The starting design was a nanobody set against an FeS assembly SUF system protein from Flavobacteriaceae. The binding effects and structures described here all came from calculation, with nothing measured.

Target sequence: MENLEKENQIIDQLKMVYDPEIPVNVYDLGLIYDCKILAEDRVEILMTLTSPSCAMAGMIVDEVRERVSELDFIKKTTVELTWDPPWDKILMSDEALLLLGFM

Starting nanobody: QVQLVETGGGLVQPGGSLRLSCTASGFTSTPFLMTWYRQAPGKQRELVAVIFTIDNSTNYTDSVRGRFTISRDNTKNMVYLQMNSLKPEDTAVYYCNVPGSGSWGQGTQVTVSS

A model of the two together, with the target as the first chain:
């Protein structure tokens, strides 16, 4: 299975995880900064949140890890948070921008 | 270590065009997204444009939409910013960035003189 196909499957799982305050999934919100597919079926995800003071940060990170780990080709998922660079609305997909009324 | 080198800046008249280039090296895997930021004197660095490497979809801040185009060359780890219809308010140091890399380059100065 090529990395592009694996990346697409990971994205499908990320689209199932929603921000608790904004009715958009974490991928379409532009919260996913990096996704590395590593040796020994490991995946590392670097992500941000729309606000660094989000009380639900741990729950979102846990859900991302769990959903991505559901893929059969993955043995371990690591998720890290960063706010550098801070999130910006232009990181949202066109679908998210349309849904939220920015387009 | 990830290295980012911006080139292509310069002095240009209003209405002119410039093409910025960024060479990105030292990556162990294909970056997930690539961006251009700018910083004008006395202001915070602002995100200008983003390109997503999976499908080459793009987005822009409102002040540059329709005038700037981000693109990349997958085979060379290059990212570009085509800047048309330049205005004095576009004067800034422009930086490319790969979020998560921990690296910023020196940037390239763009000056649009009225």
């Amino acid at each position: 299975m090529e990395n592009l196909e694996k990346e697409n499957q990971i994205i499908d799982q990320l689209k199932m995880v929603y921000d608790p305050e904004i009715p958009v999934n974490v991928y379409d919100l532009g919260l996913i900064y990096d996704c590395k597919i590593l040796a020994e079926d490991r995946v590392e995800i670097l992500m941000t949140l729309t606000s660094p003071s989000c009380a639900m940060a741990g729950m979102i990170v846990d859900e991302v890890r769990e959903r991505v780990s559901e893929l059969d080709f993955i043995k371990k998922t690591t998720v890290e948070l960063t706010w550098d660079p801070p999130w910006d609305k232009i990181l949202m997909s066109d679908e998210a921008l349309l849904l939220l009324g920015f387009m | 270590q990830v290295q980012l080198v911006e080139t292509g800046g310069g002095l240009v008249q209003p209405g002119g065009s410039l093409r910025l280039s960024c060479t990105a090296s030292g990556f162990t895997s294909t970056p997930f997204l690539m961006t251009w930021y700018r910083q004008a004197p006395g202001k915070q660095r602002e995100l200008v444009a983003v390109i997503f490497t999976i499908d080459n979809s793009t987005n822009y801040t409102d002040s540059v939409r329709g005038r700037f185009t981000i693109s990349r060359d997958n085979t060379k780890n290059m990212v570009y910013l085509q800047m048309n219809s330049l205005k004095p308010e576009d004067t800034a140091v422009y930086y490319c960035n790969v979020p998560g890399s921990g690296s910023w380059g020196q940037g390239t100065q763009v000056t649009v003189s009225s």

Residues are numbered sequentially along each chain, without an antibody numbering scheme. In CDR1, the binder's F32 lay against the target's E7, Y27 and the stretch from I32 to C35. In CDR2, I54 touched the target's L4 and E7, V50 and F52 rested on its L91, and N59 hydrogen-bonded to the backbone of its I90. Framework residue L47 covered target D88, I90 and L91. Framework Y37 and CDR3's P99 both met target P85, with P99 also touching target Y33.

The first mutant, F32->M/L33->D in CDR1, was a poorer predicted binder than the start. Neither new residue kept a steady contact, so the broad footprint of F32 was gone, along with L33's faint touch on target I32 and Y33. The pose shifted, and the binder's Y37 found target P86. Trading a ring for a flexible chain while adding a charge next door may have unseated the loop.

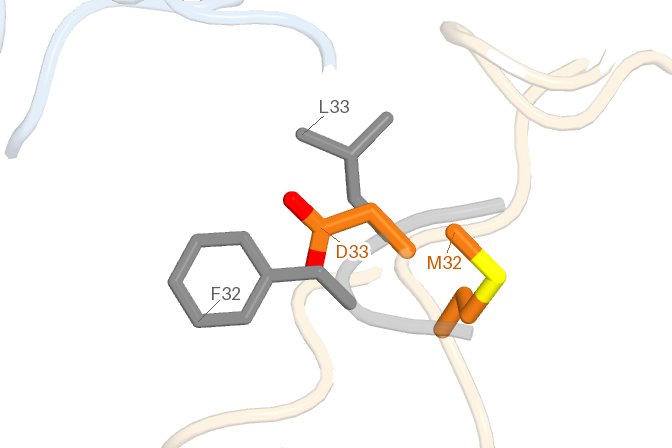
F32->M/L33->D with the old binder laid onto the new pose, old side chains gray and new ones orange; target residues, blue in the close-ups, are too distant to appear here. These views use one predicted model apiece and draw its polar contacts as dashes; the description keeps to bonds found in a majority of the models.

With V50->W/I54->K in CDR2, computed binding went down sharply. Where valine had touched target L91, tryptophan also reached I90 and bonded to its backbone. Lysine traded the target's L4 and E7 for I11 and a hydrogen bond to N8. However, the binder's F52 came off L91 and N59 stopped packing against I90, suggesting that the bulky indole crowded its neighbours.

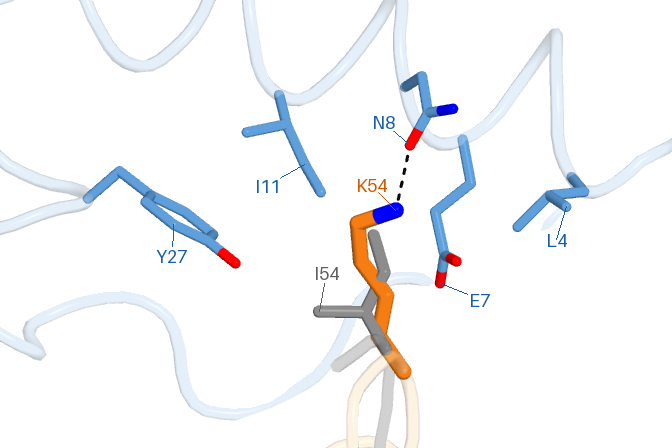
I54->K beside target L4, E7, N8, I11 and Y27.

F32->L/P99->L, in CDR1 and CDR3, left the modelled interface about as good as before. L32 kept only target I32 and D34 from the phenylalanine's footprint, while L99 held proline's contacts and added target L91. Either the changes offset each other or the aromatic ring was dispensable. The starting design remained the current lead.

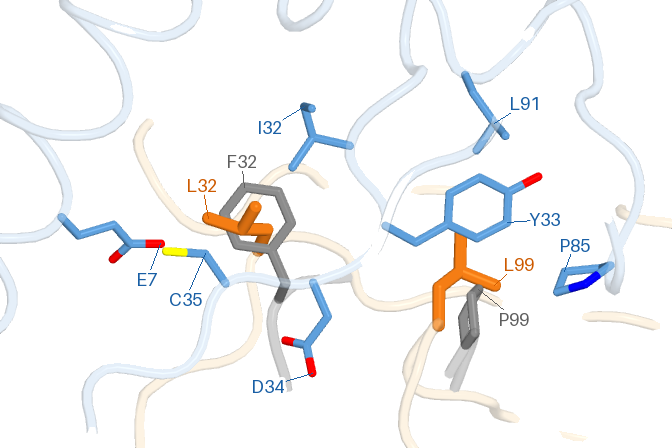
F32->L/P99->L with target E7, I32 to C35, P85 and L91.

The modelled interaction got weaker with S29->I/F32->Y, both in CDR1. Isoleucine settled against target K36, which serine had only grazed. Tyrosine retained the target's Y27 and I32 but lost E7 and Y33 through C35. Its extra hydroxyl made no hydrogen bond and may have been awkward to accommodate.

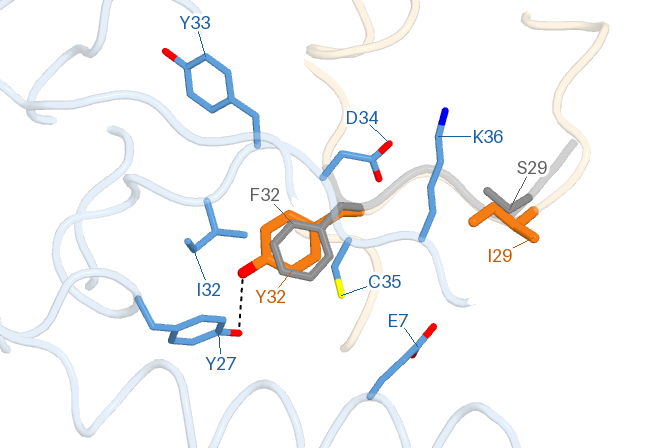
S29->I/F32->Y near target E7, Y27 and I32 to K36.

F32->D/F52->I, spanning CDR1 and CDR2, was much less likely to bind, by the model. Aspartate bonded to the backbone of target C35, but it put a negative charge close to the target's acidic E7 and D34, where phenylalanine had been neutral. Repulsion was a likely cost. Meanwhile, the binder's residue 52 left target L91 and only brushed Y27.

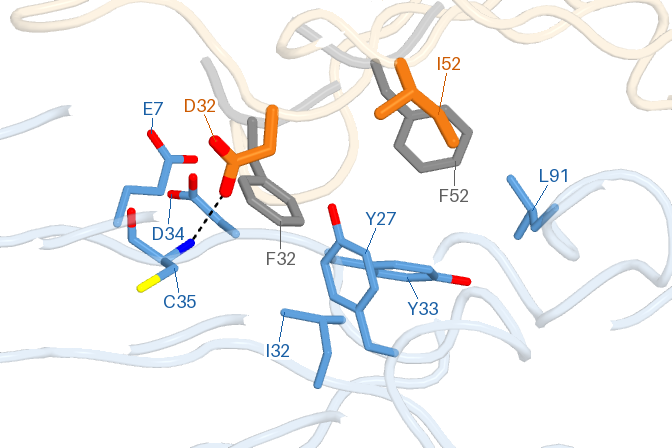
F32->D/F52->I among target E7, Y27, I32 to C35 and L91.

For F32->I/V50->S, again in CDR1 and CDR2, computed binding went up, and this mutant became the current lead. The new isoleucine had a narrower footprint, on target I32 and D34, while the binder's S29 gained a hydrogen bond to D34 and a contact with K36. S50 still touched target L91 and added a bond to the I90 backbone, a natural partner for a small hydroxyl. These gains plausibly outweighed the binder's Y37 leaving P85 and F52 leaving L91, though neither mutation could be credited alone.

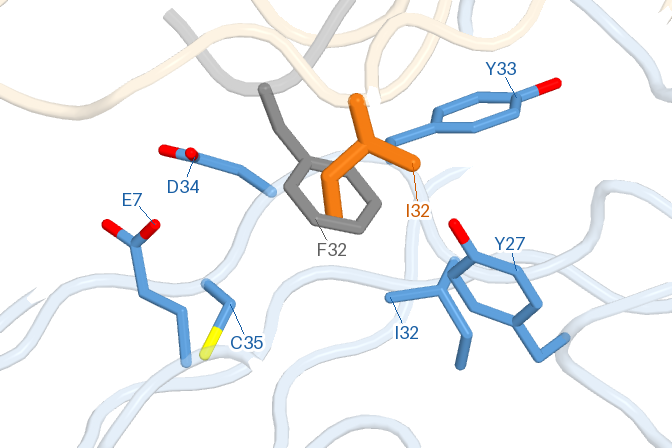
F32->I against target E7, Y27 and I32 to C35.

The modelled interface deteriorated badly with I54->M/G100->I, in CDR2 and CDR3. Methionine touched target I11, just as isoleucine did in the current lead. G100 had skimmed the target's Y33, L46, D84 and P85, whereas I100 pressed against D34, K36 and L46. The binder's S29 lost its hold on D34 and K36, so the added side chain appeared to displace CDR1.

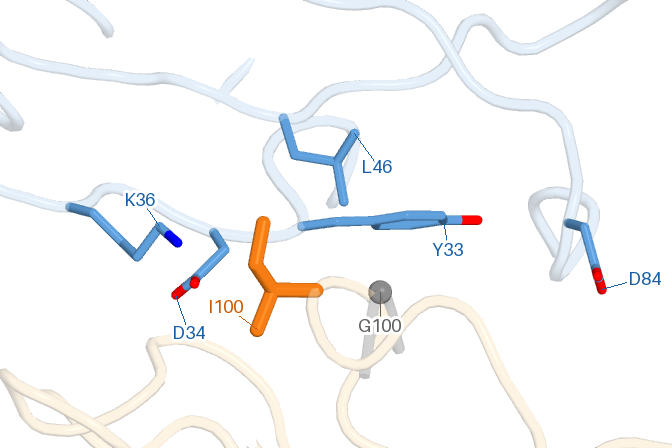
G100->I with target Y33, D34, K36, L46 and D84.

S57->E/G100->Q, in the same two loops, made a far poorer predicted binder. Glutamate kept serine's contact with target S93 and its bond to the D94 backbone, but brought a like charge up to D94. Glutamine, reaching further than glycine could, hydrogen-bonded to target D34, and the binder's S29 again lost D34 and K36. Both repulsion and competition with CDR1 could have contributed.

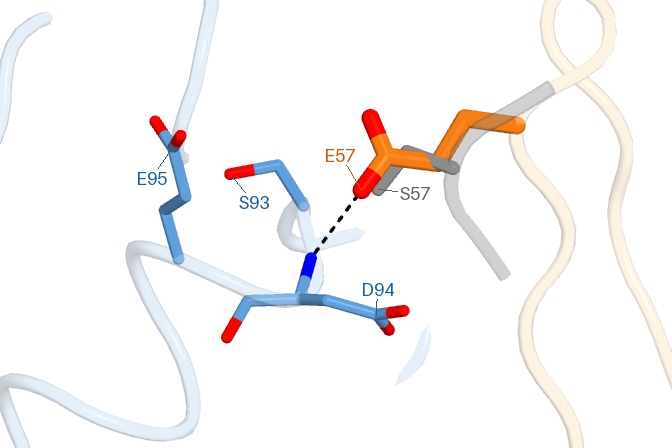
S57->E next to target S93, D94 and E95.

With L33->I/I54->R, in CDR1 and CDR2, the modelled interaction got stronger, and both mutations were carried forward in the current lead. I33 touched target G30 as leucine had. Arginine preserved the contact with target I11 and added a salt bridge to D12, despite the positive K15 nearby. Its long stem and charged tip seemed to suit a helix with hydrophobic and acidic residues side by side, although I33 may also have helped.

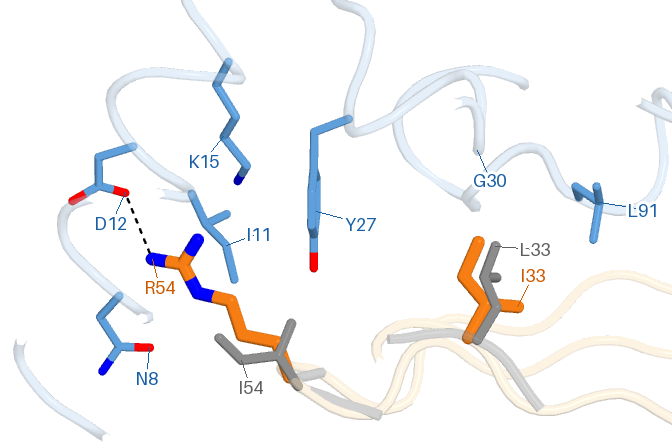
L33->I/I54->R with target N8, I11, D12, K15, Y27, G30 and L91.

N59->M/P99->K, in CDR2 and CDR3, was far less likely to bind, by the model, and no reliable pose emerged. N59 had bonded to the backbone of target K89, I90 and M92 while touching I90 and L97. Methionine lacks the amide for such a network. Lysine also put a charge where proline had rested on target Y33 and P85, so either mutation could have been responsible.

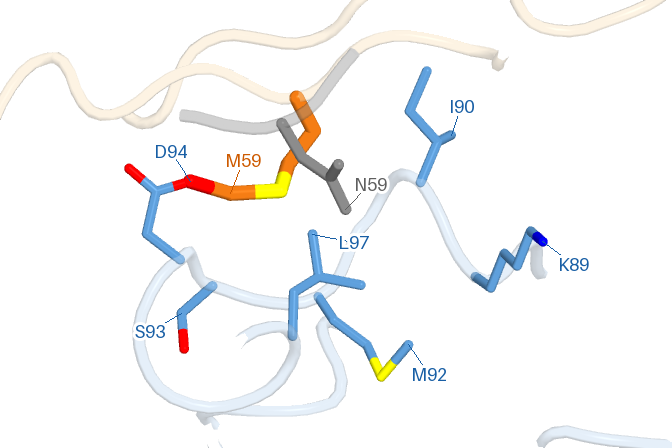
N59->M by target K89, I90, M92, S93, D94 and L97.

Computed binding fell with I32->E/T58->S, in CDR1 and CDR2. Glutamate gave up target I32, touched Y33 and D34, and hydrogen-bonded to Y27. Serine, like threonine, scarcely reached target D94. Elsewhere, the binder lost its T30 bond to E7 and its R54 salt bridge. As with aspartate earlier, an acid at position 32 looked ill-suited to a patch that was already acidic.

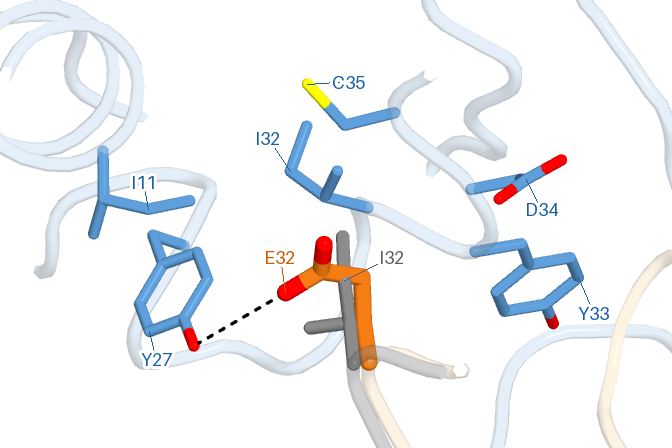
I32->E facing target I11, Y27 and I32 to C35.

F52->Y/P99->L, in CDR2 and CDR3, made no real difference to computed binding, and the current lead stayed. Tyrosine kept phenylalanine's contacts with target Y27, M92 and S93 and added backbone hydrogen bonds to Y27, G30, L91 and S93. L99 again extended proline's reach to L91. But the R54 salt bridge disappeared, as did the binder's I32 and I33 contacts with target I32 and G30, perhaps cancelling the gains.

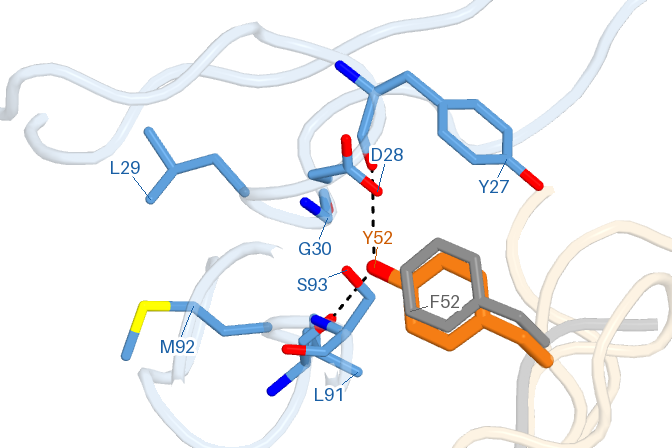
F52->Y between target Y27 to G30 and L91 to S93.

The CDR2 pair R54->S/S57->K weakened the modelled interaction. S54 bonded to target Y27 but gave up arginine's contacts with I11 and D12. K57 formed a salt bridge with target E95 in place of serine's bond to the D94 backbone, and the binder's N59 lost its bond to I90. The new charge pair apparently did not repay those losses.

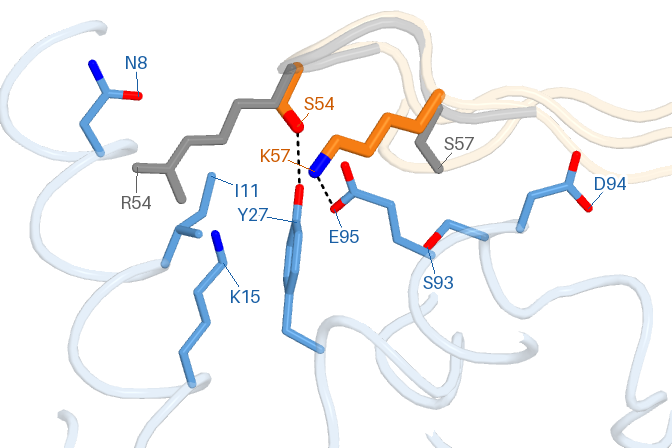
R54->S/S57->K with target N8, I11, K15, Y27 and S93 to E95.

T28->S/F52->L, in CDR1 and CDR2, gave a poorer predicted binder. Position 28 made only glancing contact with target K36 either way. Leucine kept the target's Y27 and S93 but missed M92, and the binder's S57 and N59 lost backbone bonds to D94 and K89. A full ring at position 52 may have helped hold CDR2 in place.

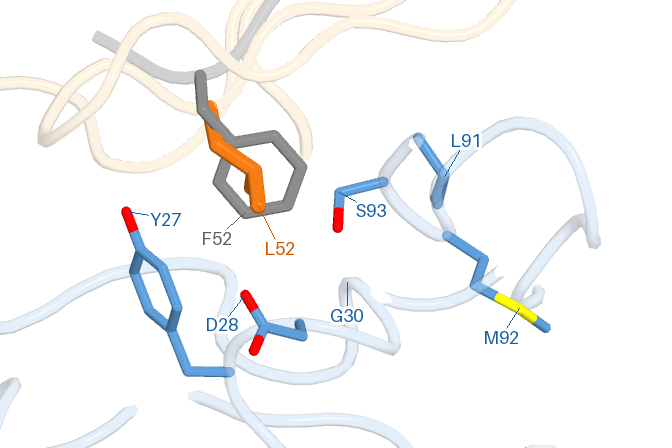
F52->L near target Y27, D28, G30 and L91 to S93.

The modelled interface also deteriorated with S29->E/F52->N, in the same loops. Glutamate abandoned serine's contacts with target D34 and K36 and sat near the like-charged E7. Asparagine bonded to target Y27 but lost the ring's packing on Y27, M92 and S93. The binder's R54 paired with E7 and left I11, while T30 lost its E7 bond. Both repulsion and lost packing were plausible causes.

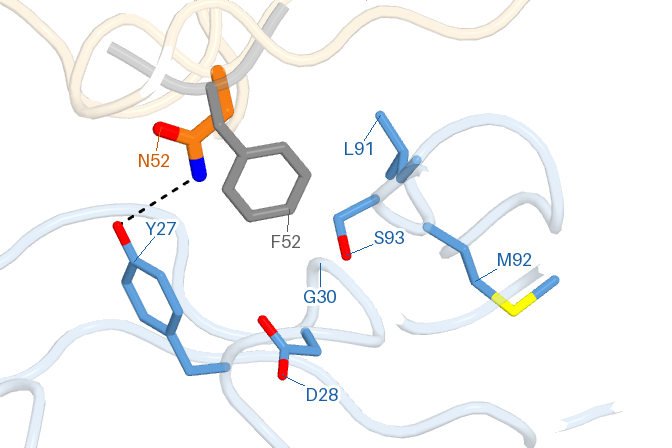
F52->N beside target Y27, D28, G30 and L91 to S93.

Computed binding dropped steeply for R54->L/G100->Y, in CDR2 and CDR3. Leucine still touched target I11 but had no charge to offer D12. Tyrosine leaned on target L46, which glycine had only skimmed, and the binder's S29 and T30 lost their hydrogen bonds. Isoleucine, glutamine and tyrosine at position 100 had each coincided with S29 letting go, suggesting little room for a side chain there.

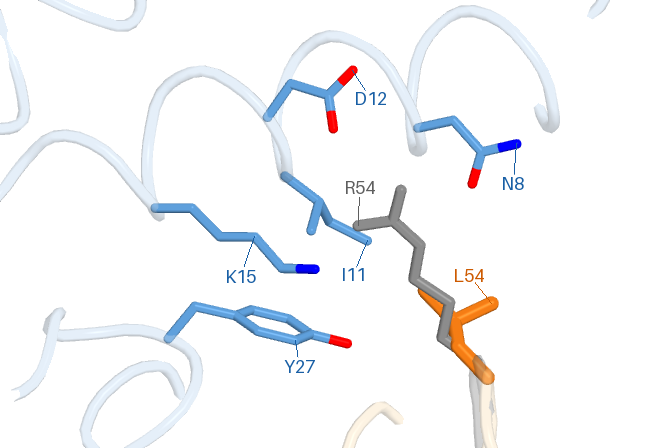
R54->L with target N8, I11, D12, K15 and Y27.

S50->I/F52->Y in CDR2 made the modelled interaction much weaker. Isoleucine lay against target I90 and L91 but could not supply serine's bond to the I90 backbone. Tyrosine kept the target's Y27 and S93, bonded to the L91 backbone and lost M92. The binder's T30 also lost its bond to E7. Since Y52 had been tolerated alongside L99, the mutation at position 50 was the likelier cause.

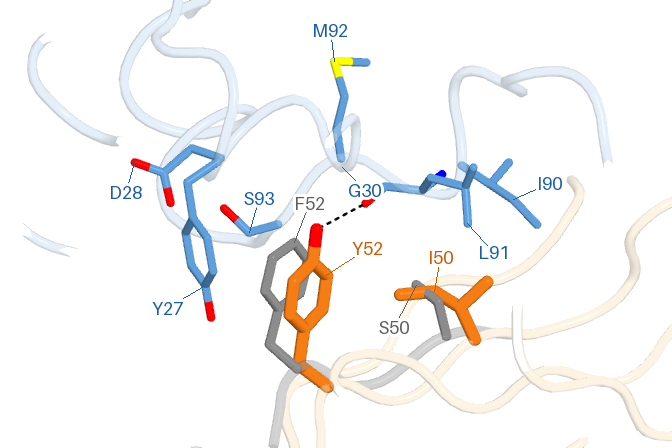
S50->I/F52->Y among target Y27, D28, G30 and I90 to S93.

By the model, the CDR2 mutant R54->Y/N59->L was much less likely to bind, and it yielded no trustworthy pose. Tyrosine could not reproduce arginine's salt bridge to target D12. Leucine is about the size of asparagine, but its side chain cannot bond to the backbone of target K89, I90 and M92. Both hydrophobic replacements of N59 thus came with an uncertain pose, though neither was tested alone.

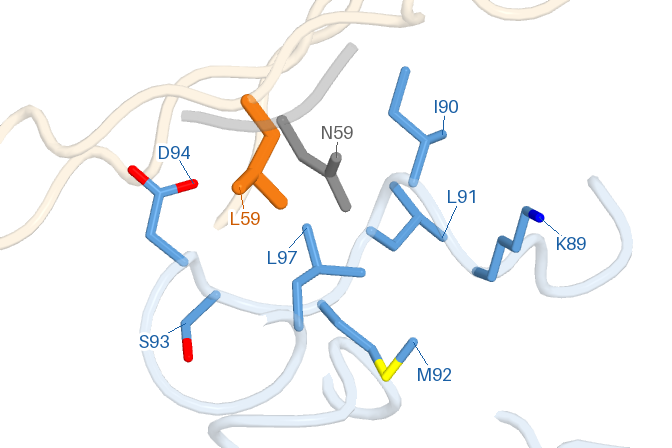
N59->L against target K89 to D94 and L97.

S50->V/R54->I restored two starting residues in CDR2, and the modelled interface deteriorated greatly. Valine touched target I90 and L91 without serine's hydrogen bond. Isoleucine lost the D12 salt bridge and only brushed target N8, I11 and Y27, while the binder's F52 moved from Y27 to L91. With I32 and I33 still present, this suggested that the CDR1 mutations needed at least one of their CDR2 partners.

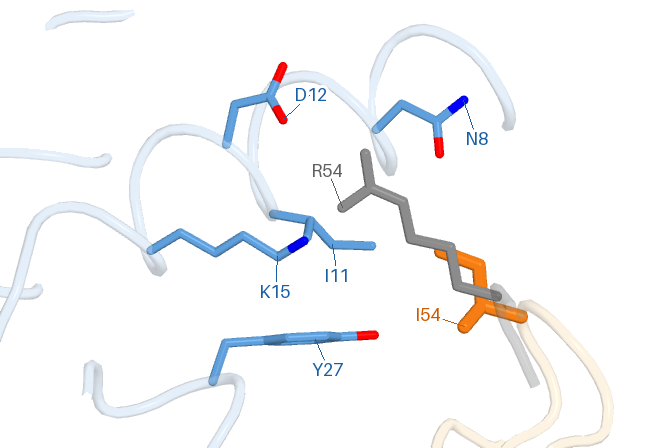
R54->I by target N8, I11, D12, K15 and Y27.

The best design overall was therefore F32->I/L33->I/V50->S/I54->R. It was a far better predicted binder than the start, and its interface was modelled with confidence.

Final nanobody: QVQLVETGGGLVQPGGSLRLSCTASGFTSTPIIMTWYRQAPGKQRELVASIFTRDNSTNYTDSVRGRFTISRDNTKNMVYLQMNSLKPEDTAVYYCNVPGSGSWGQGTQVTVSS

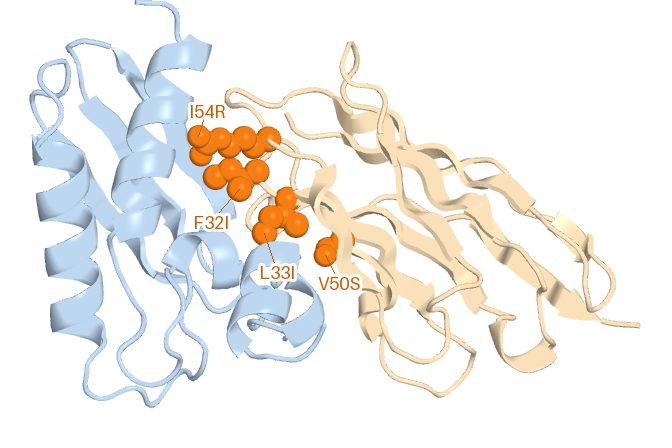
The whole final complex, with the target pale blue, the binder pale orange and side chains that differ from the start shown as orange spheres.

Because mutations came in pairs, the preferences at individual positions remained inferences. The predictions favored a CDR2 that hydrogen-bonded to the backbone of the target's K89 to D94 stretch, using a small serine at binder position 50, serine at 57 and asparagine at 59. Around these, the binder's L47 and T61 covered target I90, and an aromatic ring at 52 spanned target Y27, M92 and S93. Arginine was favored at 54, where it could lie on target I11 and reach D12.

In CDR1, the predictions favored aliphatic side chains at 32 and 33, against target I32 and G30, with the small hydroxyl residues S29 and T30 bonding to target D34 and E7. In CDR3, proline or leucine suited position 99, over target Y33 and P85, and glycine suited 100. They disfavored acids at binder positions 29, 32 and 57, which faced the target's own acids, along with hydrophobic residues at 50 and 59 and added bulk at 100.